The binder, an antibody Fv, covers a surface where helices, strands and connecting loops meet on the RNase H type-1 domain of the putative ribonuclease H protein At1g65750 from Arabidopsis thaliana. This surface mixes hydrophobic and charged side chains with exposed backbone.

Target sequence: CVGWVKVNTDGASRGNPGLASAGGVLRDCTGAWCGGFSLNIGRCSAPQAELWGVYYGLYFAWEKKVPRVELEVDSEVIVGFLKTGISDSHPLSFLVRLCHGFLQKDWLVRIVHVYREANRLADGLANYAFS

Starting design: VH: QVQLVQSGAEVKKPGASVKVSCKASGYTFTDHHIHWVRQAPGQGLEWMGRINPYFNLTKYAPRLQDRVTMTRDTSTSTVYMELSSLRSEDTAVYYCARGNSELPESYWGQGTTVTVSS VL: DVVMTQSPLSLPVTLGQPASISCKSSQSLLSSRGDNLLHWFQQRPGQSPRRLIYKASNRASGVPDRFSGSGSGTDFTLKISRVEAEDVGVYYCMQSTQFPYTFGQGTRLEIK

In silico complex, binder last:
């Protein structure tokens, strides 16, 4: 737990595709808040919004010089794409490759699936971007 | 105790492929990268590439990119390096080494001699 | 590719005397985070390489205090303050600022 930062991310869209946003929260191993984000992404599908949430979660963790990240996402499909890869022809492949760019940096990243109840603050921050 | 144990020596003809294994023990396999470095007889070290076993992400030296493939099996804590279309200049000792994304560190395999001759 | 040039390539030294190995890179090895991504490895006769120094000046675990690294940017030095018999081998610098990672040609240290 020492030196690990937990990053919860989520994306939201109004329609699929539709207006989209991303949100996330960063907490240290004691649960203390280390940062958060709420961003308007423009128009995209719900899975694209989720991946943008992951991307910006990694981006902000990297900018804060976090050496060890546990990324928590409430979509098993997105976790699968990030851990095992995705076909180059898949519509999400561009975003998965962007995330992989961060995963190849000099830090330790783990990704786990969490249920929606455990991801409520990230979901709230994503939805806040619509206001 | 951290150990990397490599597969045994191989003799190959030009045009063949070789697959060298590197079995890791004594640490959490997915927490560290594995680098592959080769050394031709009487020569220096050449970095071939690395793999992140947690994400199955690889980076290869561009000169070798079209011939090298690195894979892993997390259930056996083993990394594989396969080099295809072998040439006589591929004759070398091939090392795996544990490291982070930037460098091999202090734990290296014992080396695997690959000899390519007609 | 970043070219790493070591000098000397052969270094005979008397036991107990200091030794110094130079490594120069064709490009700056300073990262955006302020680290010099230059590392030193030792390969004893018949053995696998091992890391001595990482990020220019940090000794790896288990490396004796007589080894030290210095330098920044493009010019780096590995020093051994008092050479011992076990120090015989080939020393390589390596850069990790960009792919492919590249090694210097090696410096063979021998006891004369």
């Amino acid at each position: 737990c020492v030196g690990w930062v937990k990053v919860n991310t989520d994306g939201a869209s109004r329609g699929n595709p539709g207006l989209a946003s991303a949100g996330g929260v960063l907490r240290d191993c004691t649960g203390a808040w280390c940062g958060g984000f709420s961003l308007n992404i423009g128009r995209c599908s719900a899975p694209q919004a989720e991946l943008w949430g992951v991307y910006y979660g990694l981006y902000f963790a990297w900018e804060k010089k976090v050496p060890r990240v546990e990324l928590e996402v409430d979509s098993e499909v997105i976790v699968g794409f990030l851990k095992t890869g995705i076909s180059d022809s898949h519509p999400l492949s561009f975003l998965v490759r962007l995330c992989h760019g961060f995963l190849q940096k000099d830090w330790l990243v783990r990704i786990v699936h969490v249920y929606r109840e455990a991801n409520r603050l990230a979901d709230g921050l994503a939805n806040y971007a619509f206001s | 105790q951290v150990q990397l144990v490599q597969s045994g020596a191989e003799v190959k003809k030009p045009g063949a492929s070789v697959k060298v294994s590197c079995k890791a023990s004594g640490y959490t396999f997915t927490d560290h990268h594995i680098h592959w470095v080769r050394q031709a007889p009487g020569q220096g070290l050449e970095w071939m590439g690395r793999i992140n076993p947690y994400f199955n992400l690889t980076k290869y030296a561009p000169r070798l990119q079209d011939r090298v493939t690195m894979t892993r099996d997390t259930s056996t804590s083993t990394v594989y390096m396969e080099l295809s279309s072998l040439r006589s200049e591929d004759t070398a000792v091939y090392y795996c080494a544990r490291g982070n994304s930037e460098l091999p560190e202090s734990y290296w395999g014992q080396g695997t001699t690959v000899t390519v001759s007609s | 590719d970043v070219v790493m040039t070591q000098s000397p390539l052969s270094l005979p030294v008397t036991l107990g005397q200091p030794a110094s190995i130079s490594c120069k890179s064709s490009q700056s090895l300073l990262s955006s985070r302020g680290d010099n991504l230059l590392h030193w490895f030792q390969q004893r006769p018949g053995q696998s390489p091992r890391r001595l120094i990482y990020k220019a000046s940090n000794r790896a675990s288990g490396v004796p205090d007589r080894f030290s690294g210095s330098g920044s940017g493009t010019d780096f030095t590995l020093k051994i303050s008092r050479v011992e018999a076990e120090d015989v081998g080939v020393y390589y610098c390596m850069q990790s600022t960009q792919f492919p990672y590249t090694f210097g040609q090696g410096t063979r240290l021998e006891i004369k």

Every structure and every verdict on binding here is a computed prediction, and none has been measured. Residues are numbered sequentially along each chain, not by an antibody scheme. Each trial is compared with the baseline, the best design so far.

## Trial 1

The first trial combines heavy-chain Glu102→Lys/light-chain Arg33→Met. Glu102, in CDR-H3, lies against the like-charged target Asp106, while Arg33, in CDR-L1, rests on target Trp62 and Lys65. Predicted affinity is far lower. No reliable complex emerges, so contacts cannot show which swap is responsible.

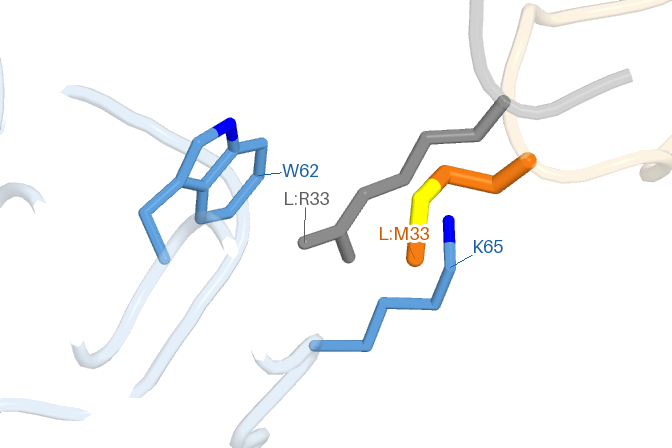
Light-chain Arg33→Met beside target Trp62 and Lys65, with the old side chain gray, the new one orange and target residues blue. The close-ups each come from a single predicted structure, whose polar contacts are dashed; a bond that most other predictions lack is treated as absent in the text.

## Trial 2

Heavy-chain Phe55→Met replaces a CDR-H2 ring nestled among target Leu82, Lys83, Leu103, Val109 and Ile111. The swap is predicted to weaken binding greatly, and the antibody cannot be placed with confidence. Flexible, unbranched methionine may fill this largely hydrophobic patch poorly.

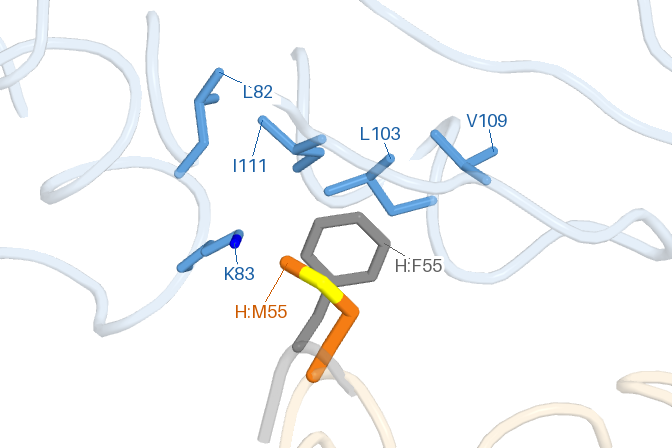
Heavy-chain Phe55→Met with target Leu82, Lys83, Leu103, Val109 and Ile111.

## Trial 3

Heavy-chain Tyr54→Glu alters the neighboring residue, which leans on target Lys83 and Arg110 and hydrogen-bonds to the Ile111 backbone. Predicted affinity is about unchanged, and the baseline stays. Glutamate keeps the hydrogen bond and forms a salt bridge with Lys83, perhaps offsetting the lost ring packing.

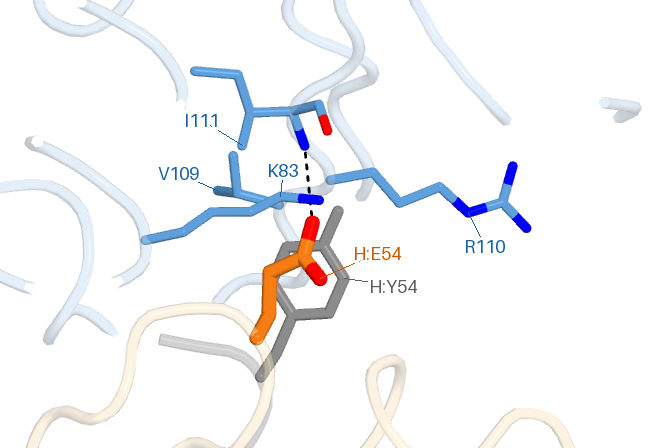
Heavy-chain Tyr54→Glu with target Lys83, Arg110 and Ile111.

## Trial 4

Heavy-chain Tyr54→Glu/Asn100→Thr pairs that swap with one in CDR-H3, where Asn100 grazes target Asp106. The pair comes out slightly ahead in the prediction and becomes the baseline. Glu54 bonds as in trial 3 and also touches target Arg110, while Thr100 still only grazes Asp106. These small differences do not clearly explain the gain.

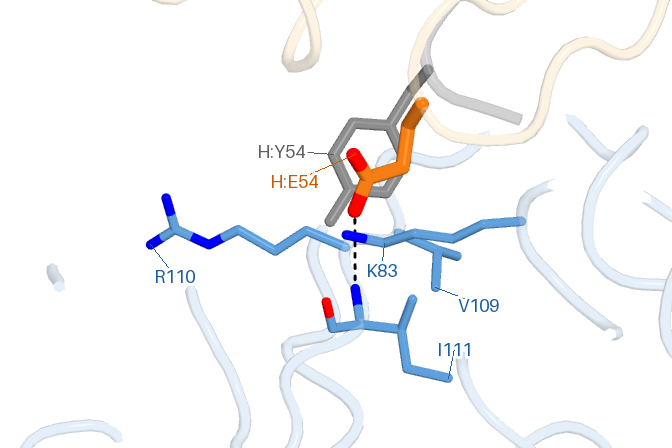
Heavy-chain Tyr54→Glu beside target Lys83, Arg110 and Ile111.

## Trial 5

Heavy-chain Glu102→Tyr/light-chain Arg33→Val replaces the glutamate beside target Asp106 and the arginine that touches target Trp62 and bonds to its backbone. This design falls far behind in the prediction. It yields no dependable binding geometry, and the two effects cannot be separated.

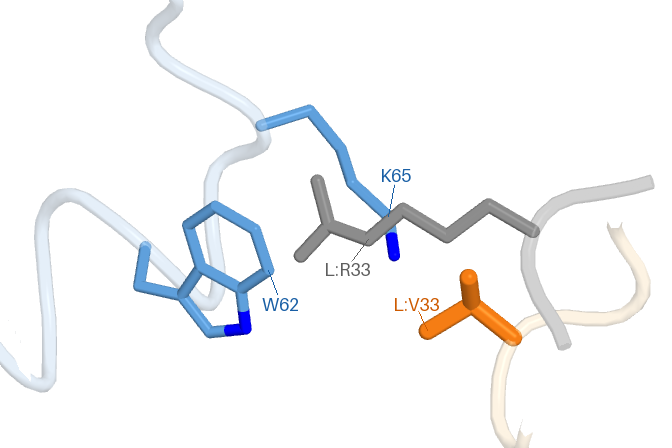
Light-chain Arg33→Val with target Trp62 and Lys65.

## Trial 6

Light-chain Arg33→Glu, made alone, reverses the charge next to target Trp62. Predicted binding holds about level, and the baseline is unchanged. A new salt bridge with target Lys65 plausibly compensates for the lost Trp62 contacts.

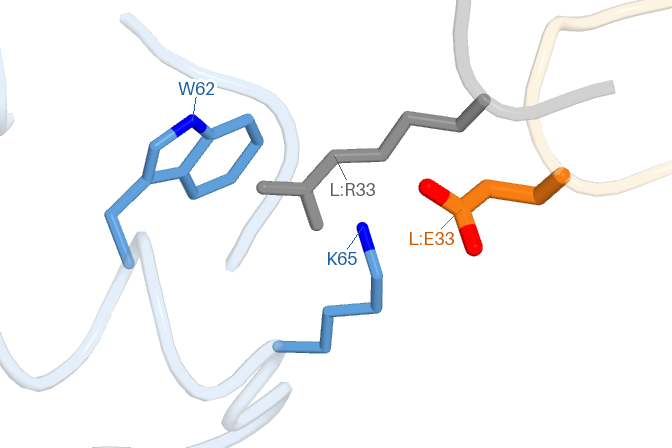
Light-chain Arg33→Glu with target Trp62 and Lys65.

## Trial 7

Light-chain Thr97→Val removes a hydroxyl from a CDR-L3 residue with no lasting target contact. The prediction scarcely moves, and the swap is dropped. Valine also stays clear of the target, and new bonds from heavy-chain Thr100 and light-chain Lys55 to target Asp106 bring no evident benefit.

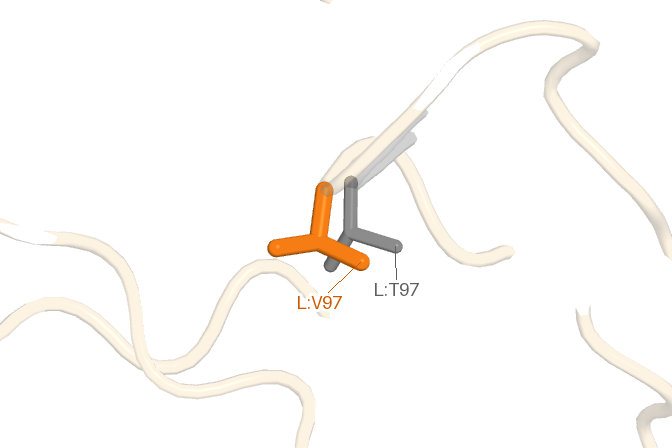
Light-chain Thr97→Val, with no target residue near enough to draw.

## Trial 8

Light-chain Tyr101→Trp enlarges another CDR-L3 residue with no lasting target contact. Predicted affinity is higher, and the swap joins the baseline. Tryptophan makes no consistent contact here either, so direct interactions do not explain the gain. Its larger ring may support the neighboring loops.

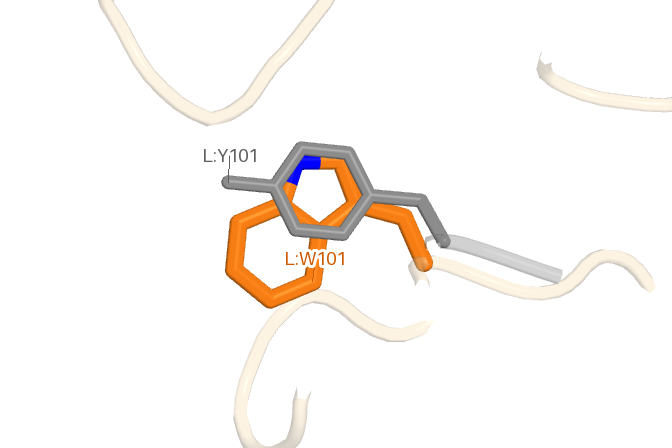
Light-chain Tyr101→Trp, with no target residue near enough to draw.

## Trial 9

Heavy-chain Glu54→Ile/Leu57→Tyr changes CDR-H2 twice. Glu54 engages target Lys83, Arg110 and Ile111, while Leu57 lies along the target helix at His100, Leu103 and Gln104. The pair is predicted to weaken binding sharply, leaving no trustworthy complex. Isoleucine's side chain cannot form polar bonds and tyrosine may crowd the helix, but neither cause is isolated.

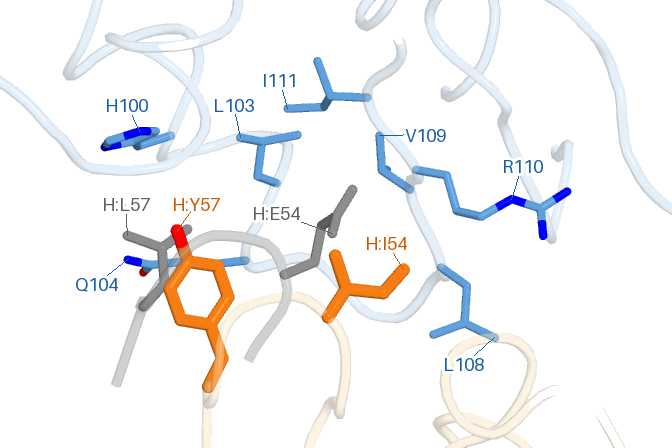
Heavy-chain Glu54→Ile/Leu57→Tyr with target residues including His100, Leu103, Gln104, Arg110 and Ile111.

## Trial 10

Heavy-chain Ser101→Asp replaces a CDR-H3 serine that hydrogen-bonds to target Asp106 and the Lys105 backbone. Predicted affinity is much the same, so serine stays. The aspartate touches Asp106 and keeps a backbone hydrogen bond with it, which may balance the repulsion between the two acids.

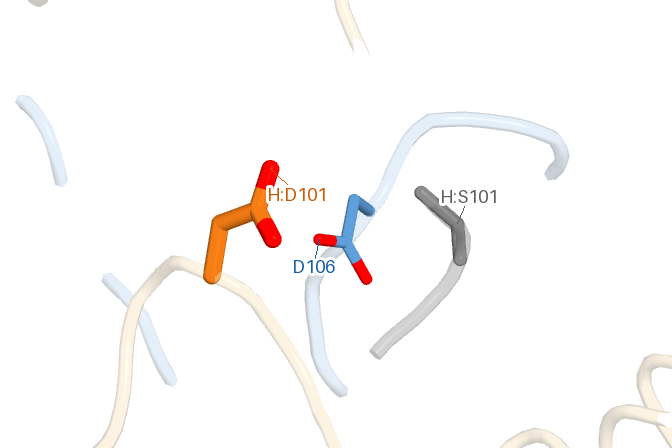
Heavy-chain Ser101→Asp beside target Asp106, with the old binder overlaid on the new pose.

## Trial 11

Heavy-chain Glu54→Tyr/Gly99→Phe exchanges the salt-bridge partner of target Lys83 and a CDR-H3 glycine without regular target contact. The design comes out ahead in the prediction, and both swaps are carried forward. Tyr54 lies against target Lys83, Arg110 and Ile111, whereas Phe99 only brushes Asp106. Elsewhere, heavy-chain His33 and Thr100 gain hydrogen bonds to the target backbone at Trp107 and Asp106, respectively, and heavy-chain Glu102 leaves Asp106. The bulkier residue may reshape CDR-H3, though this trial cannot apportion credit.

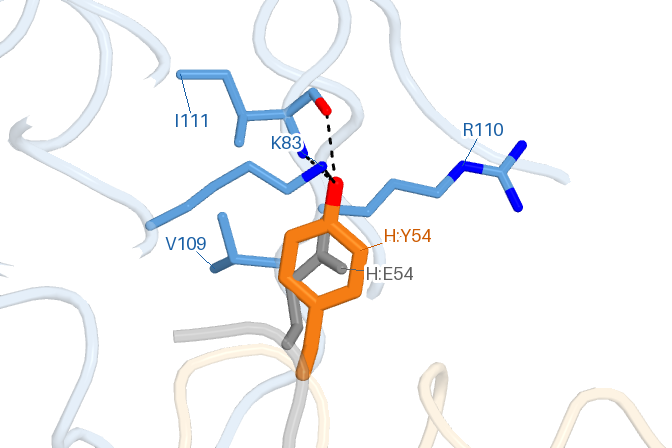
Heavy-chain Glu54→Tyr with target Lys83, Arg110 and Ile111.

## Trial 12

Heavy-chain Arg50→Asp/Tyr54→Trp replaces two hydrogen-bonding CDR-H2 residues: Arg50 reaches target Gln104, and Tyr54 reaches target Lys83 and the Ile111 backbone. The prediction is roughly a tie, and neither swap is kept. Those bonds disappear, but tryptophan preserves the ring packing. Added contacts, such as heavy-chain His33 against target Gln104, may make up the difference.

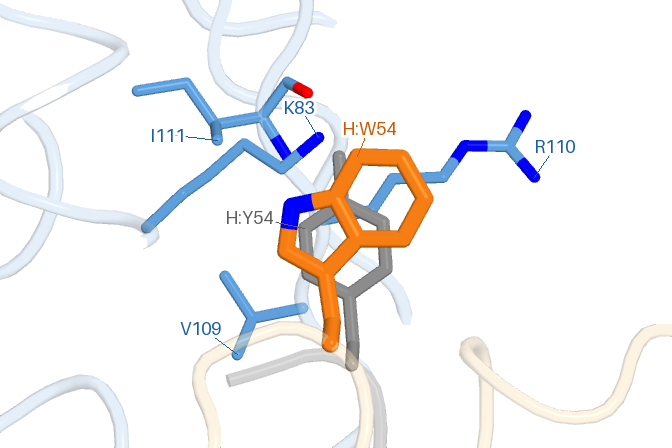
Heavy-chain Tyr54→Trp with target Lys83, Arg110 and Ile111.

## Trial 13

Heavy-chain Thr100→Asn restores the starting residue where threonine now bonds to the side chain and backbone of target Asp106. Predicted affinity hardly changes, and threonine remains. Asparagine makes the same bonds, which probably accounts for the tie, although heavy-chain Asp31 loses its salt bridge with target Arg110.

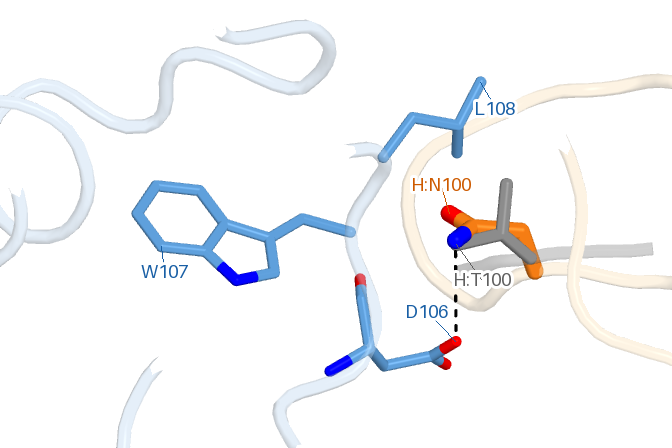
Heavy-chain Thr100→Asn with target Asp106, Trp107 and Leu108.

## Trial 14

Heavy-chain Pro53→Ile changes a CDR-H2 residue with no persistent hold on the target. The swap is predicted to strengthen binding and enters the baseline. Isoleucine also stays off the target, but heavy-chain His33 gains contact with target Leu108. Replacing the constrained proline may let the loops settle differently.

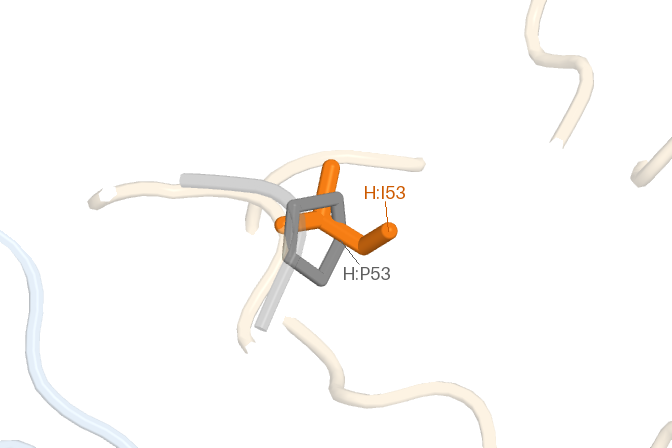
Heavy-chain Pro53→Ile, with no target residue near enough to draw.

## Trial 15

Heavy-chain Tyr54→Glu again removes the ring lying against target Lys83, Arg110 and Ile111. Predicted affinity is slightly higher, and glutamate is adopted. The Lys83 salt bridge returns and the Ile111 backbone bond persists. An acid suits these basic neighbors, though trial 3 suggests its edge depends on context. By inference, the gain in trial 11 owes more to heavy-chain Phe99 than to tyrosine.

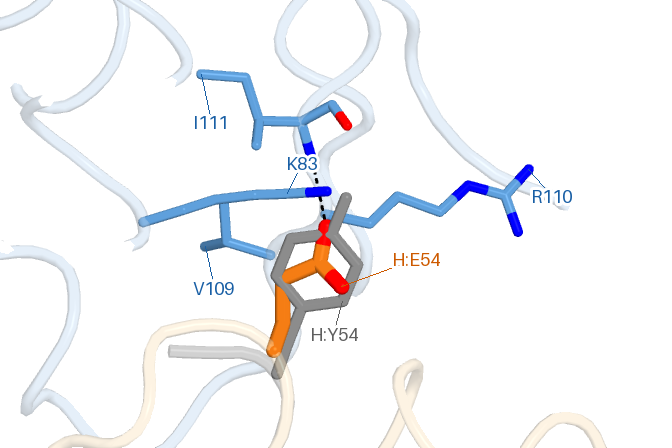
Heavy-chain Tyr54→Glu near target Lys83, Arg110 and Ile111.

## Trial 16

Heavy-chain Phe55→Ile replaces the ring contacting target Leu82, Lys83, Leu103 and the strand from Val109 to Ile111. The designs are about even in the prediction, and phenylalanine stays. Isoleucine touches target Lys83, Leu103 and Gln104, while heavy-chain His33 and Asn52 gain hydrogen bonds to the target. Its stiffer, branched shape may serve better than methionine, though the baseline has changed since trial 2.

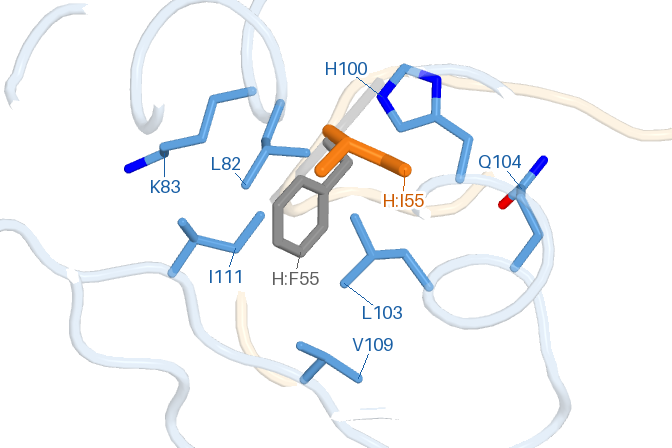
Heavy-chain Phe55→Ile with target residues including Leu82, Lys83, Leu103, Gln104 and Ile111.

## Trial 17

Heavy-chain His33→Phe/Glu54→Tyr replaces the CDR-H1 histidine bonded to the target Trp107 backbone and the glutamate paired with target Lys83. The pair comes out behind in the prediction and is discarded. Phe33 rests on target Lys105 and Asp106 without that backbone bond, and Tyr54 trades the salt bridge for packing. Trial 15 implies only a slight cost for tyrosine, so losing histidine probably contributes.

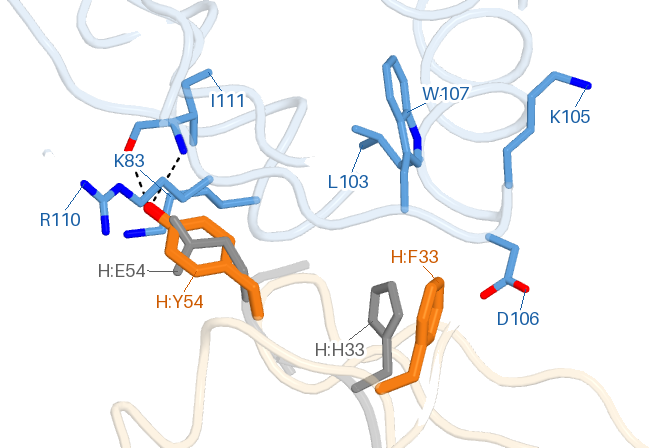
Heavy-chain His33→Phe/Glu54→Tyr with target residues including Lys83, Lys105, Asp106, Trp107 and Arg110.

## Trial 18

Heavy-chain Thr100→Asn is repeated, with threonine now touching target Leu108 as well as bonding to Asp106. Predicted binding is essentially unaltered, and the baseline stands. Asparagine loses the Leu108 contact but keeps the hydrogen bonds, suggesting that either small polar residue serves.

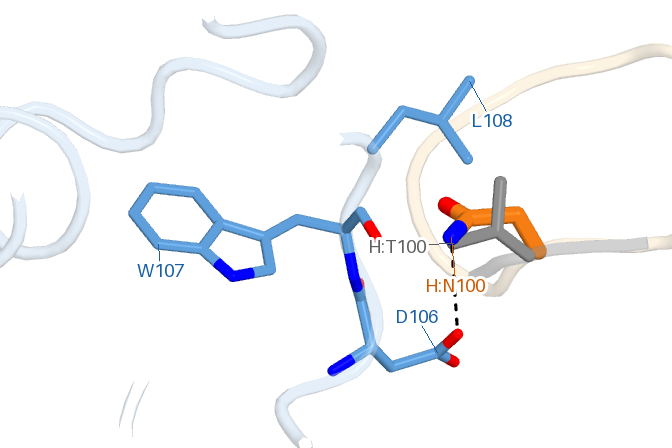
Heavy-chain Thr100→Asn beside target Asp106, Trp107 and Leu108.

## The resulting design

The best design is that of trial 15, with predicted affinity far higher than at the start. It carries heavy-chain Pro53→Ile/Tyr54→Glu/Gly99→Phe/Asn100→Thr and light-chain Tyr101→Trp, which in this confidently modelled complex reaches target Asp106.

Final design: VH: QVQLVQSGAEVKKPGASVKVSCKASGYTFTDHHIHWVRQAPGQGLEWMGRINIEFNLTKYAPRLQDRVTMTRDTSTSTVYMELSSLRSEDTAVYYCARFTSELPESYWGQGTTVTVSS VL: DVVMTQSPLSLPVTLGQPASISCKSSQSLLSSRGDNLLHWFQQRPGQSPRRLIYKASNRASGVPDRFSGSGSGTDFTLKISRVEAEDVGVYYCMQSTQFPWTFGQGTRLEIK

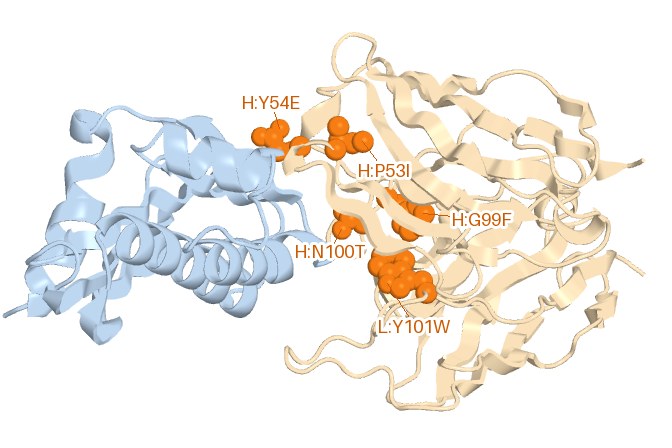
The final complex, with the target pale blue, the binder pale orange and side chains that differ from the start as orange spheres.

The predictions favor a CDR-H2 that spans the target's helices and adjacent strand. Heavy-chain position 55 suits phenylalanine or isoleucine against the hydrophobic patch around target Leu103, with heavy-chain Leu57 alongside. Heavy-chain position 54 accepts glutamate or tyrosine beside target Lys83 and Arg110, with at most a slight preference for the acid.

At the target's Asp106–Trp107 loop, the predictions favor hydrogen-bonding partners: histidine at heavy-chain 33 and threonine or asparagine at heavy-chain 100. The clearest predicted gains accompany bulky hydrophobic residues with little direct target contact, namely heavy-chain Ile53, light-chain Trp101 and probably heavy-chain Phe99. Near target Trp62 and Lys65, light-chain position 33 accepts arginine or glutamate.

The predictions argue against heavy-chain Met55 and, less certainly, heavy-chain Phe33. They also disfavor heavy-chain Ile54 together with Tyr57, and a hydrophobic light-chain residue 33 together with lysine or tyrosine at heavy-chain 102.